# A minibinder for Anopheles follicle cell protein 3C-1

Our target is follicle cell protein 3C-1 from Anopheles mosquitoes, possibly just one domain of it. The binding site is a beta strand together with nearby helices and loops.

Target sequence: MADLQRNSITNVPCTCAIFLTGQFNRFNRTEQPKGNPGIQLELMQHFPCTTSGNKQCSNKCLDAIVKHLPNSQNVICATIDRDCFRERAYLFYQNCTPRWVNSNISAGKEFCCQNDEPMRCNLMAELIRQSLRETTATNTTDTSSEQDISVER

Starting binder, 78 residues: PPDRVRLRQDVRTKQIIVVDGDIRLRLRLPEKVRERLRAALRPEPVVTPDGEFTELRMQDGRLPTRAEAAAVIAEAAQ

In silico complex, binder last:
């Protein structure tokens, strides 16, 4: 009995990750996140394999990220290896088992990444709107081209 | 100095270790970020009981502050 519990305690050390909302299903908690996390770090420390230990790991993860990786958008965009538009960052942790647990702690900031670099979300939104406008414009420009000669402004 | 940290790259695993007093953090960063960190900082070999590392110091040889270390990591990720 004690040996089995001791083996459980020595499993995966407290590990932290940031996943963006495009990488996981917020409504299906059994589904693991996909792709590269934006941030991953291991606290070289073990916590008990209990609800209290999980809480300690989660709190330590938040403290470590805030203290050592402020202004993290550069690291996040460089690491996730995809574009993203208006996604929020969520803190996940592993403690004892190699499965990610969503802490439900999220930054209020939305993240936009293009070509591995952060981009202002308002700029990215405008580029998307321009692309849609051009698609719509190819469907409607036929009527305006015939009238340009006959209308002087 | 209590606001100084040690940035080290594990020679075997290539992972970045932040040593902040009694706290050790193992960071997983992309290879391109790690290359830029090594280019931006002054490498120094260090051997400890825990293994062999390349310690990354400011160009003048001093240890970075916590704020300086965070800034260099963010810049390397651009």
């Amino acid at each position: 009995m004690a040996d089995l519990q001791r083996n459980s305690i020595t499993n995966v050390p407290c590990t932290c990750a940031i996943f963006l909302t495009g990488q996981f299903n917020r409504f299906n908690r059994t589904e693991q996140p996909k792709g590269n996390p934006g941030i991953q770090l291991e606290l070289m420390q073990h916590f008990p394999c209990t609800t209290s230990g999980n809480k300690q790991c989660s709190n330590k993860c938040l403290d470590a990220i805030v203290k050592h990786l402020p202004n993290s958008q550069n690291v996040i965009c460089a690491t996730i290896d995809r574009d993203c538009f208006r996604e929020r960052a969520y803190l996940f942790y592993q403690n004892c088992t190699p499965r990610w647990v969503n802490s439900n702690i999220s930054a209020g900031k939305e993240f936009c990444c293009q070509n591995d670099e952060p981009m202002r979300c308002n700029l990215m939104a405008e580029l998307i709107r321009q692309s849609l406008r051009e698609t719509t414009a190819t469907n409607t420009t036929d009527t305006s081209s015939e009238q340009d000669i006959s209308v002087e402004r | 100095p209590p606001d100084r940290v040690r940035l080290r790259q594990d020679v075997r695993t290539k992972q970045i270790i932040v040593v902040d007093g009694d706290i050790r953090l193992r960071l997983r960063l992309p290879e391109k970020v790690r290359e830029r960190l090594r280019a931006a900082l002054r490498p120094e070999p260090v051997v400890t009981p825990d293994g062999e590392f390349t310690e990354l110091r400011m160009q003048d040889g001093r240890l970075p502050t916590r704020a300086e270390a965070a800034a260099v990591i963010a810049e390397a990720a651009q």

All structures here are models, so read every effect on binding as a prediction, not a measurement.

At the outset, the binder's third strand pairs with the target's strand: binder Arg24, Arg26 and Arg28 make backbone hydrogen bonds with target Met44, Glu42 and Gln40, respectively. The binder's second helix lies against the target from Lys67 to Val75. Mutations are always in the binder, and each mutant is built from and compared with the best design so far, the incumbent.

## The third strand and second helix

We begin with aspartate in place of Val18, tyrosine in place of Arg24 and isoleucine in place of Leu27. This mutant is far less likely to bind, by the model. In the incumbent, Val18 grazes target His68, Arg24 pairs with target Met44, and Leu27 rests on target Leu41. The mutant cannot be placed reliably, and we cannot single out a cause.

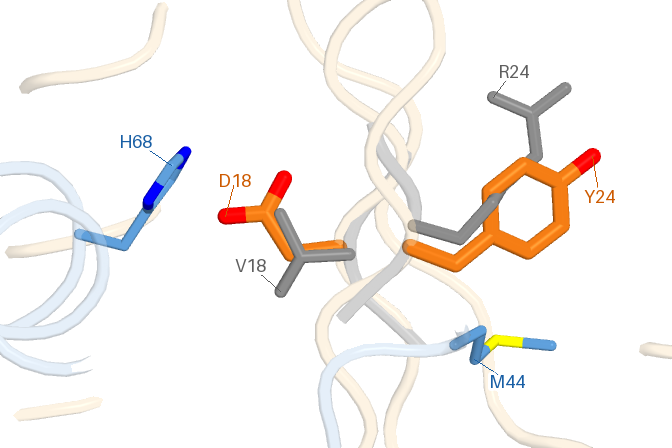
Tyrosine in place of Arg24 and aspartate in place of Val18, overlaid on the earlier pose near target Met44 and His68, with old side chains gray, new ones orange and target residues blue. The close-ups each come from a single predicted structure, whose polar contacts are dashed; some don't hold up in repeat predictions, and the text doesn't count them.

Next come methionine in place of Leu25, serine in place of Arg28 and phenylalanine in place of Ala77. Predicted binding is much weaker. The binder slides: residue 25 leaves target Leu43 and His68 for Ile39 and Leu41, and Ser28 bonds to target Thr79 instead of Gln40. Phe77 adds contact with target Ala78, but Leu27 loses target Leu41.

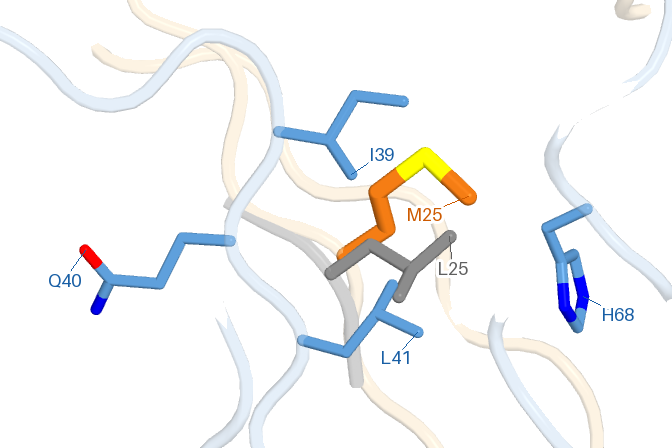
Methionine in place of Leu25, near target Ile39, Gln40, Leu41 and His68.

Valine in place of Ile23 outperforms the starting design in silico and becomes the incumbent. Neither side chain touches the target steadily, so the contacts do not explain the gain.

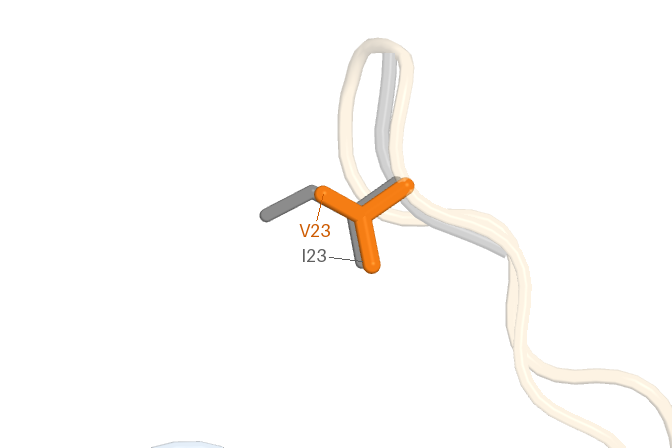
Valine in place of Ile23, with no target residue close enough to show.

Valine in place of Ile73 is predicted to be harmless, but no improvement, and is not kept. Both of these helix side chains only brush target Leu69 and Val75, so the missing carbon probably matters little.

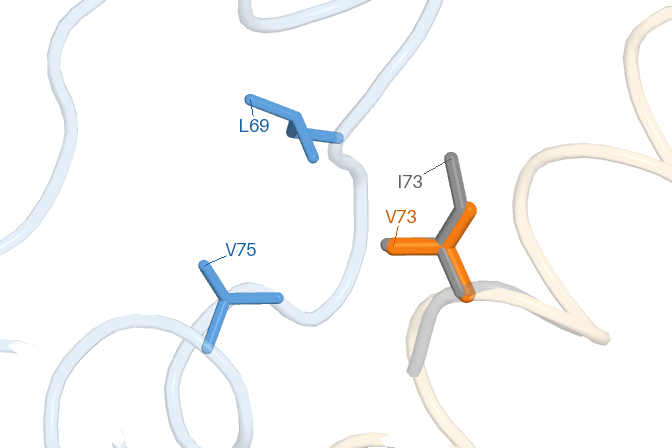
Valine in place of Ile73, beside target Leu69 and Val75.

## Along the target's strand

Phenylalanine in place of Arg26, with isoleucine in place of Leu29, is expected to hurt badly. Phe26 keeps the backbone bond to target Glu42 but loses arginine's salt bridge to it, leaving a nonpolar ring against an acid. That is a plausible cost, though Ile29, which like leucine just skims target Val75, may contribute.

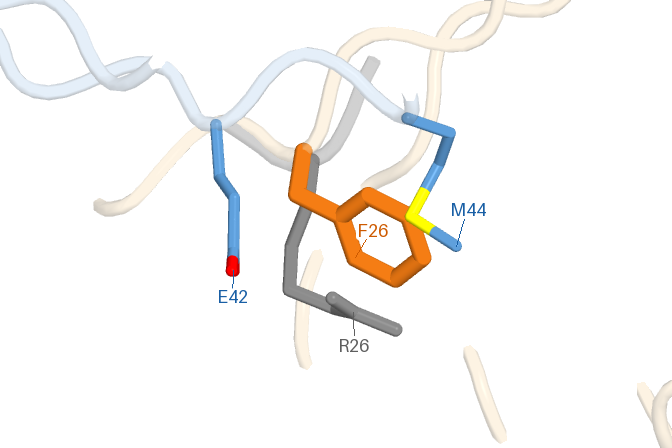
Phenylalanine in place of Arg26, beside target Glu42 and Met44.

With tryptophan in place of Arg28, predicted binding is weaker. The ring lies against target Pro37 and Gln40, but the backbone bond to Gln40 disappears. The pose moves, and Leu25 trades target Leu43 and His68 for Leu69. The bulky ring may disturb the pairing at this end of the strand.

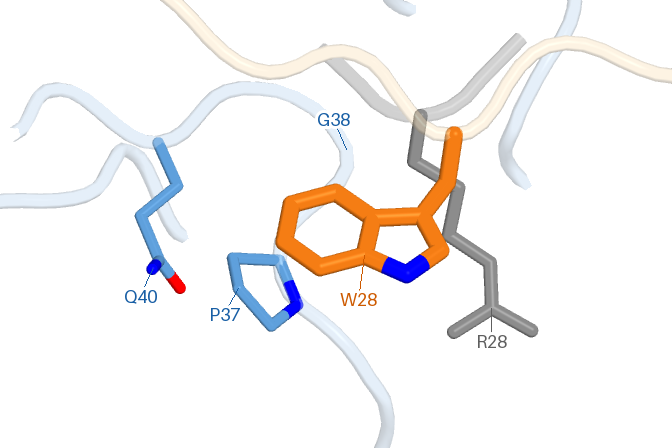
Tryptophan in place of Arg28, near target Pro37, Gly38 and Gln40.

Now take proline in place of Gly21, glutamine in place of Arg26 and arginine in place of Gln78. This mutant outperforms the incumbent in silico, and all three mutations carry forward. The strand pairing slips by two residues: Gln26 now bonds to target Gln40 rather than Glu42, and Asp22 takes over target Met44. Val23 settles onto target Leu41 and His68, while Leu27 moves to target Ile39. Loop residues Pro21 and Arg78 only graze target Met44 and Asn74, respectively. Proline may stiffen its loop, but we cannot divide the credit.

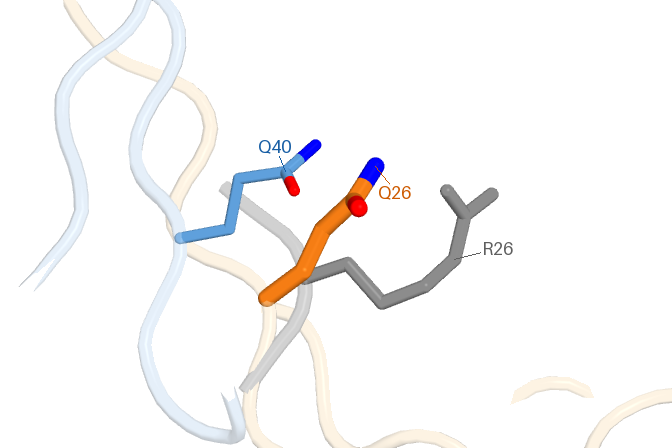
Glutamine in place of Arg26, beside target Gln40.

Leucine in place of Asp22, together with methionine in place of Leu27, underperforms in silico. Residue 22 keeps its backbone bond to target Met44. Leu27's packing on target Ile39, however, gives way to glancing contacts, so the more flexible methionine may fit less snugly.

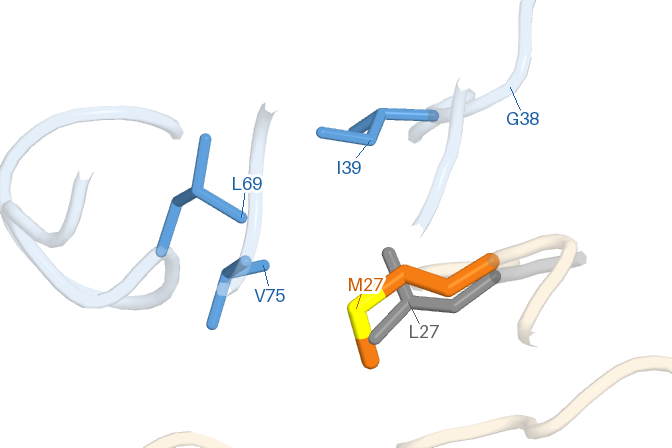
Methionine in place of Leu27, among target Gly38, Ile39, Leu69 and Val75.

## Around target Gln40, Leu41 and His68

Histidine in place of Leu25, glutamine in place of Lys32 and glutamine in place of Arg78 are together predicted to be very harmful. The model finds no dependable pose. Leu25 normally nestles against target Leu41 and His68, where a polar ring may fit poorly. Lys32's salt bridge to target Glu117 is also forfeited, while Arg78 has little contact to lose.

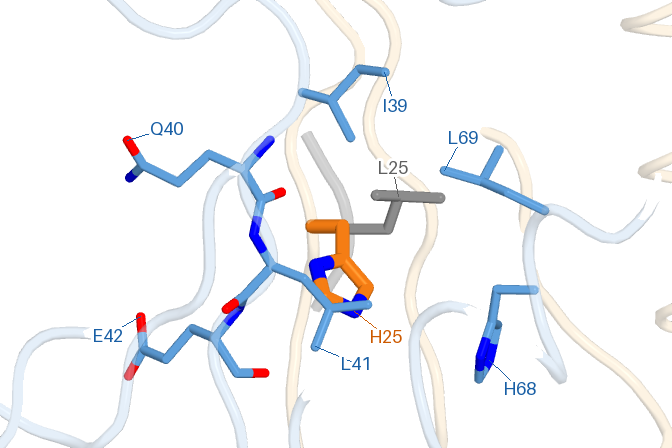
Histidine in place of Leu25, overlaid on the earlier pose near target Ile39, Leu41, His68 and Leu69.

Leucine in place of Gln26 makes binding far less likely, by the model. The backbone bond to target Gln40 survives, but Val23 leaves target Leu41, Leu27 leaves target Ile39, and Arg28 loses its bond to target Asn36. As with phenylalanine earlier, a nonpolar side chain seems ill suited to the strand's polar face.

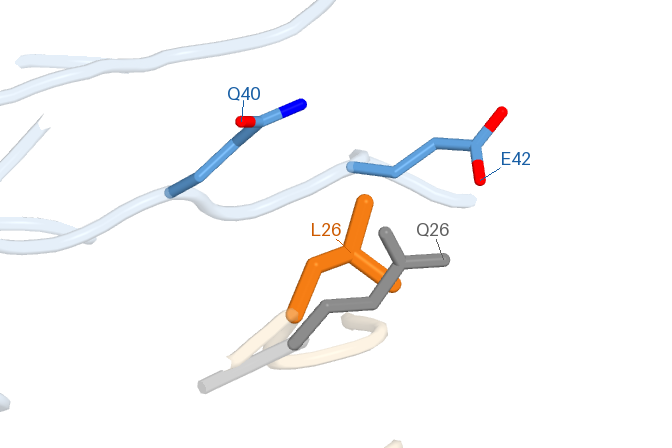
Leucine in place of Gln26, near target Gln40 and Glu42.

With isoleucine in place of Val23 and alanine in place of Leu25, the mutant greatly underperforms in silico. The pose shifts, Ile23 moves from target Leu41 to Leu43 and Ala64, and Ala25 no longer reaches target His68. Backbone bonds to target Met44, Glu42 and Gln40 are lost. Perhaps alanine is too small to hold the strand in position.

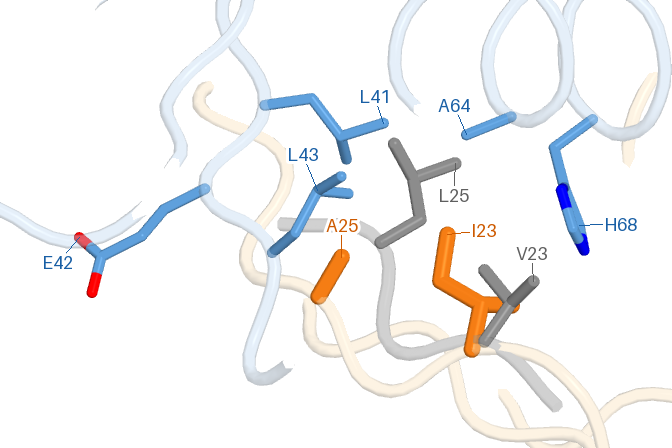
Isoleucine in place of Val23 and alanine in place of Leu25, near target Leu41, Leu43, Ala64 and His68.

Arginine in place of Leu25, plus isoleucine in place of Ala74, is expected to hurt severely. No convincing complex emerges. Arginine would bring a charge against target Leu41, and isoleucine adds bulk where Ala74 sits against target Asn71 and bonds to Asn74. Either could be responsible.

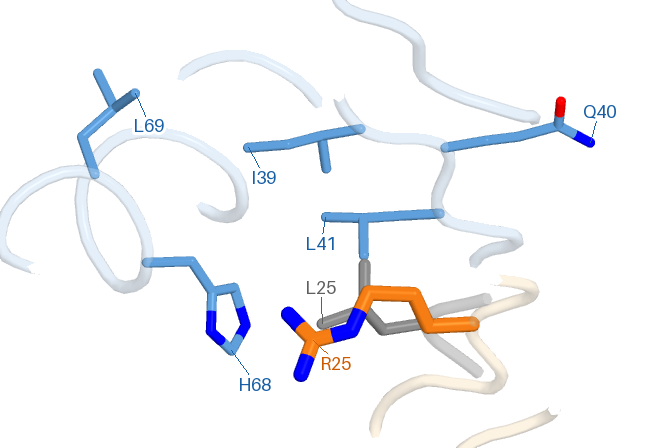
Arginine in place of Leu25, near target Ile39, Leu41, His68 and Leu69.

For tryptophan in place of Val23 and threonine in place of Ala77, predicted binding is far weaker. Both add contact, Trp23 with target Leu43 and Thr77 with target Val75. Yet Asp20 loses its hydrogen bond to target His68, and Arg28 its bonds to target Asn36 and Gly38. The extra bulk may pry these contacts apart.

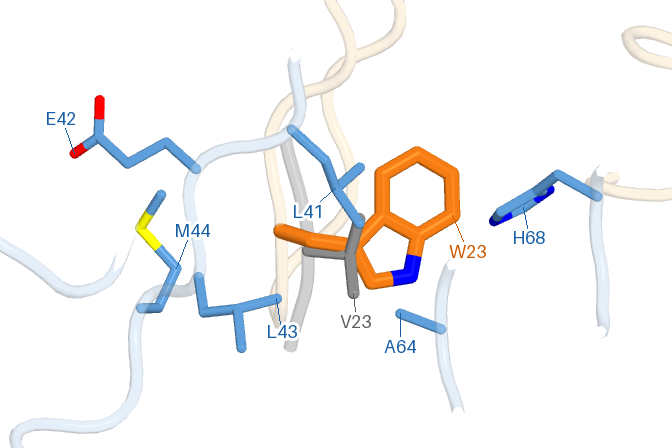
Tryptophan in place of Val23, near target Leu41, Leu43, Ala64 and His68.

## The loops and helices flanking the strand

Glutamate in place of Asp22 is predicted to be neutral, so the incumbent stays. The bond to target Met44 uses the backbone, which either acid supplies. Gln26 gains a hydrogen bond to target Gln40 without evident benefit.

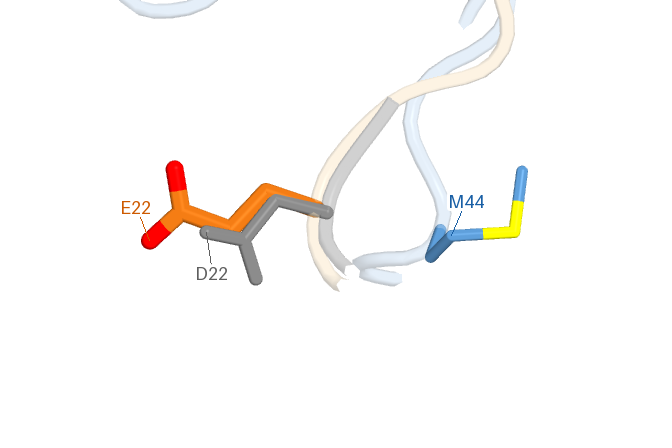
Glutamate in place of Asp22, beside target Met44.

Arginine in place of Lys32, with alanine in place of Val72, is expected to help, and this mutant becomes the incumbent. On the first helix, residue 32 exchanges a salt bridge with target Glu117 for a hydrogen bond to the backbone of target Asp116, a job that suits arginine's multiple donors. Residue 72 has no steady target contact either way, though alanine may favor its helix. Neither mutation is tested alone.

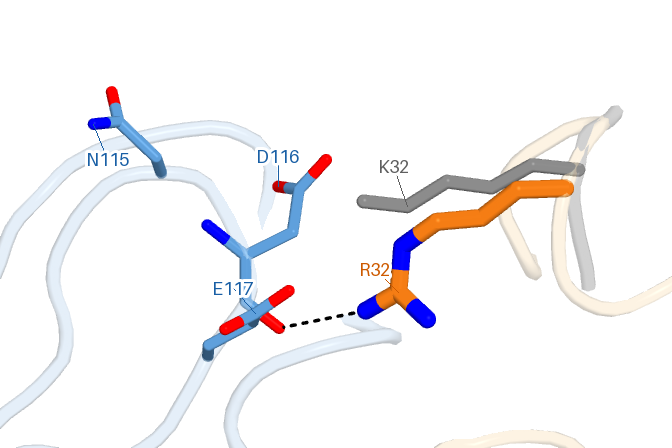
Arginine in place of Lys32, near target Asn115, Asp116 and Glu117.

Asparagine in place of Asp22, alanine in place of Leu27 and leucine in place of Arg66 leave the design much less likely to bind, by the model. Its placement becomes uncertain. Asparagine could still pair with target Met44, but alanine would offer target Ile39 little surface. Leucine cannot reproduce the hydrogen bond to target His68 made by Arg66, which also leans on target Lys67.

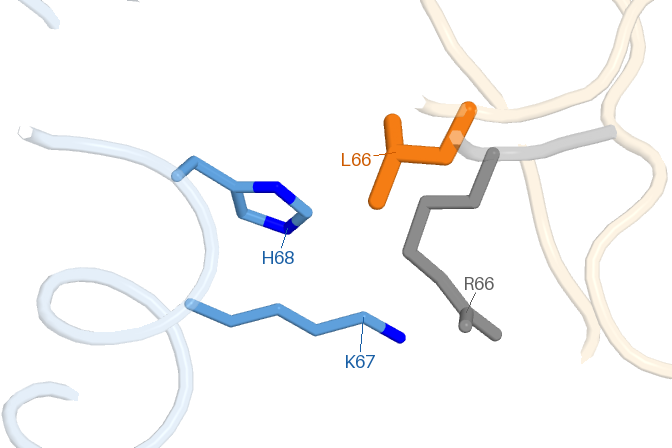
Leucine in place of Arg66, beside target Lys67 and His68.

Aspartate in place of Ala77 is predicted to be strongly harmful. Alanine fits against target Asn74 and Val75, whereas the mutant has no trustworthy pose. The spot may be too tight, or too nonpolar, for a carboxylate.

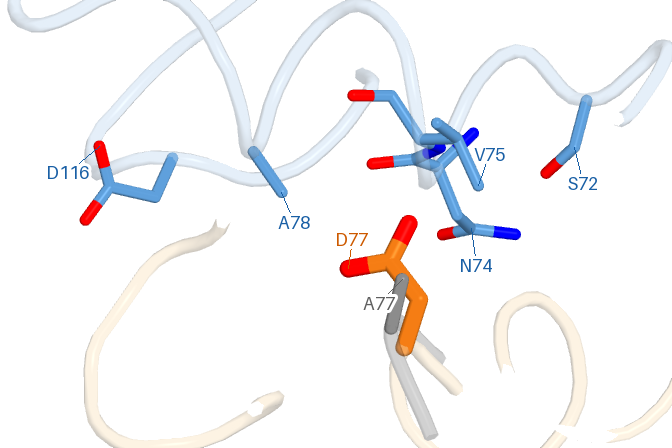
Aspartate in place of Ala77, overlaid on the earlier pose near target Asn74, Val75 and Ala78.

## What this target wants

The best design carries Pro21, Val23, Gln26, Arg32, Ala72 and Arg78. It far outperforms the start in silico, with a confidently modeled interface.

Final sequence: PPDRVRLRQDVRTKQIIVVDPDVRLQLRLPERVRERLRAALRPEPVVTPDGEFTELRMQDGRLPTRAEAAAAIAEAAR

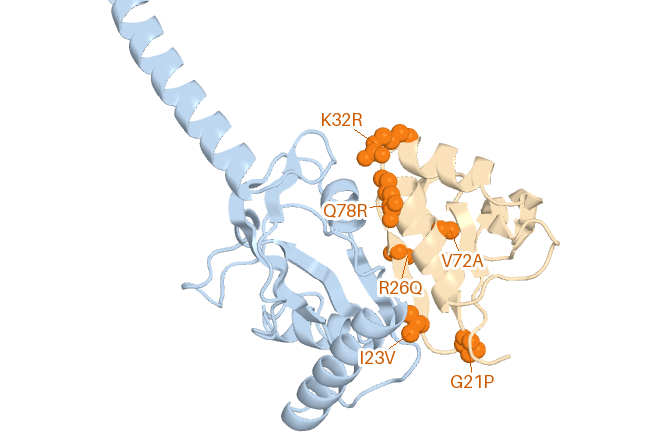
The final complex, with the target pale blue, the binder pale orange and side chains that differ from the start as orange spheres.

The predictions favor continuous backbone pairing, with binder residues 22, 24, 26 and 28 bonded to target Met44, Glu42, Gln40 and Gly38. Between these, they favor medium-sized aliphatic side chains: Val23 and Leu25 against target Leu41 and His68, and Leu27 against target Ile39. Position 26 does best polar, and position 22 accepts either acid.

Around the strand, the favored design uses hydrogen-bonding side chains: Asp20 and Arg66 for target His68, Arg28 for the backbone of target Asn36 and Thr79, and Arg32 for that of target Asp116. Small alanines at 70, 74 and 77 let the second helix lie close to target Pro70, Asn74 and Val75.

The clearest things to avoid, each tested alone, are leucine at 26, tryptophan at 28 and aspartate at 77. Replacing Leu25 or Leu27, putting tryptophan at 23, or otherwise enlarging Ala77 also goes with weaker predicted binding, though always alongside other mutations. In these models, added bulk does not pay when it costs the strand its hydrogen bonds or close packing.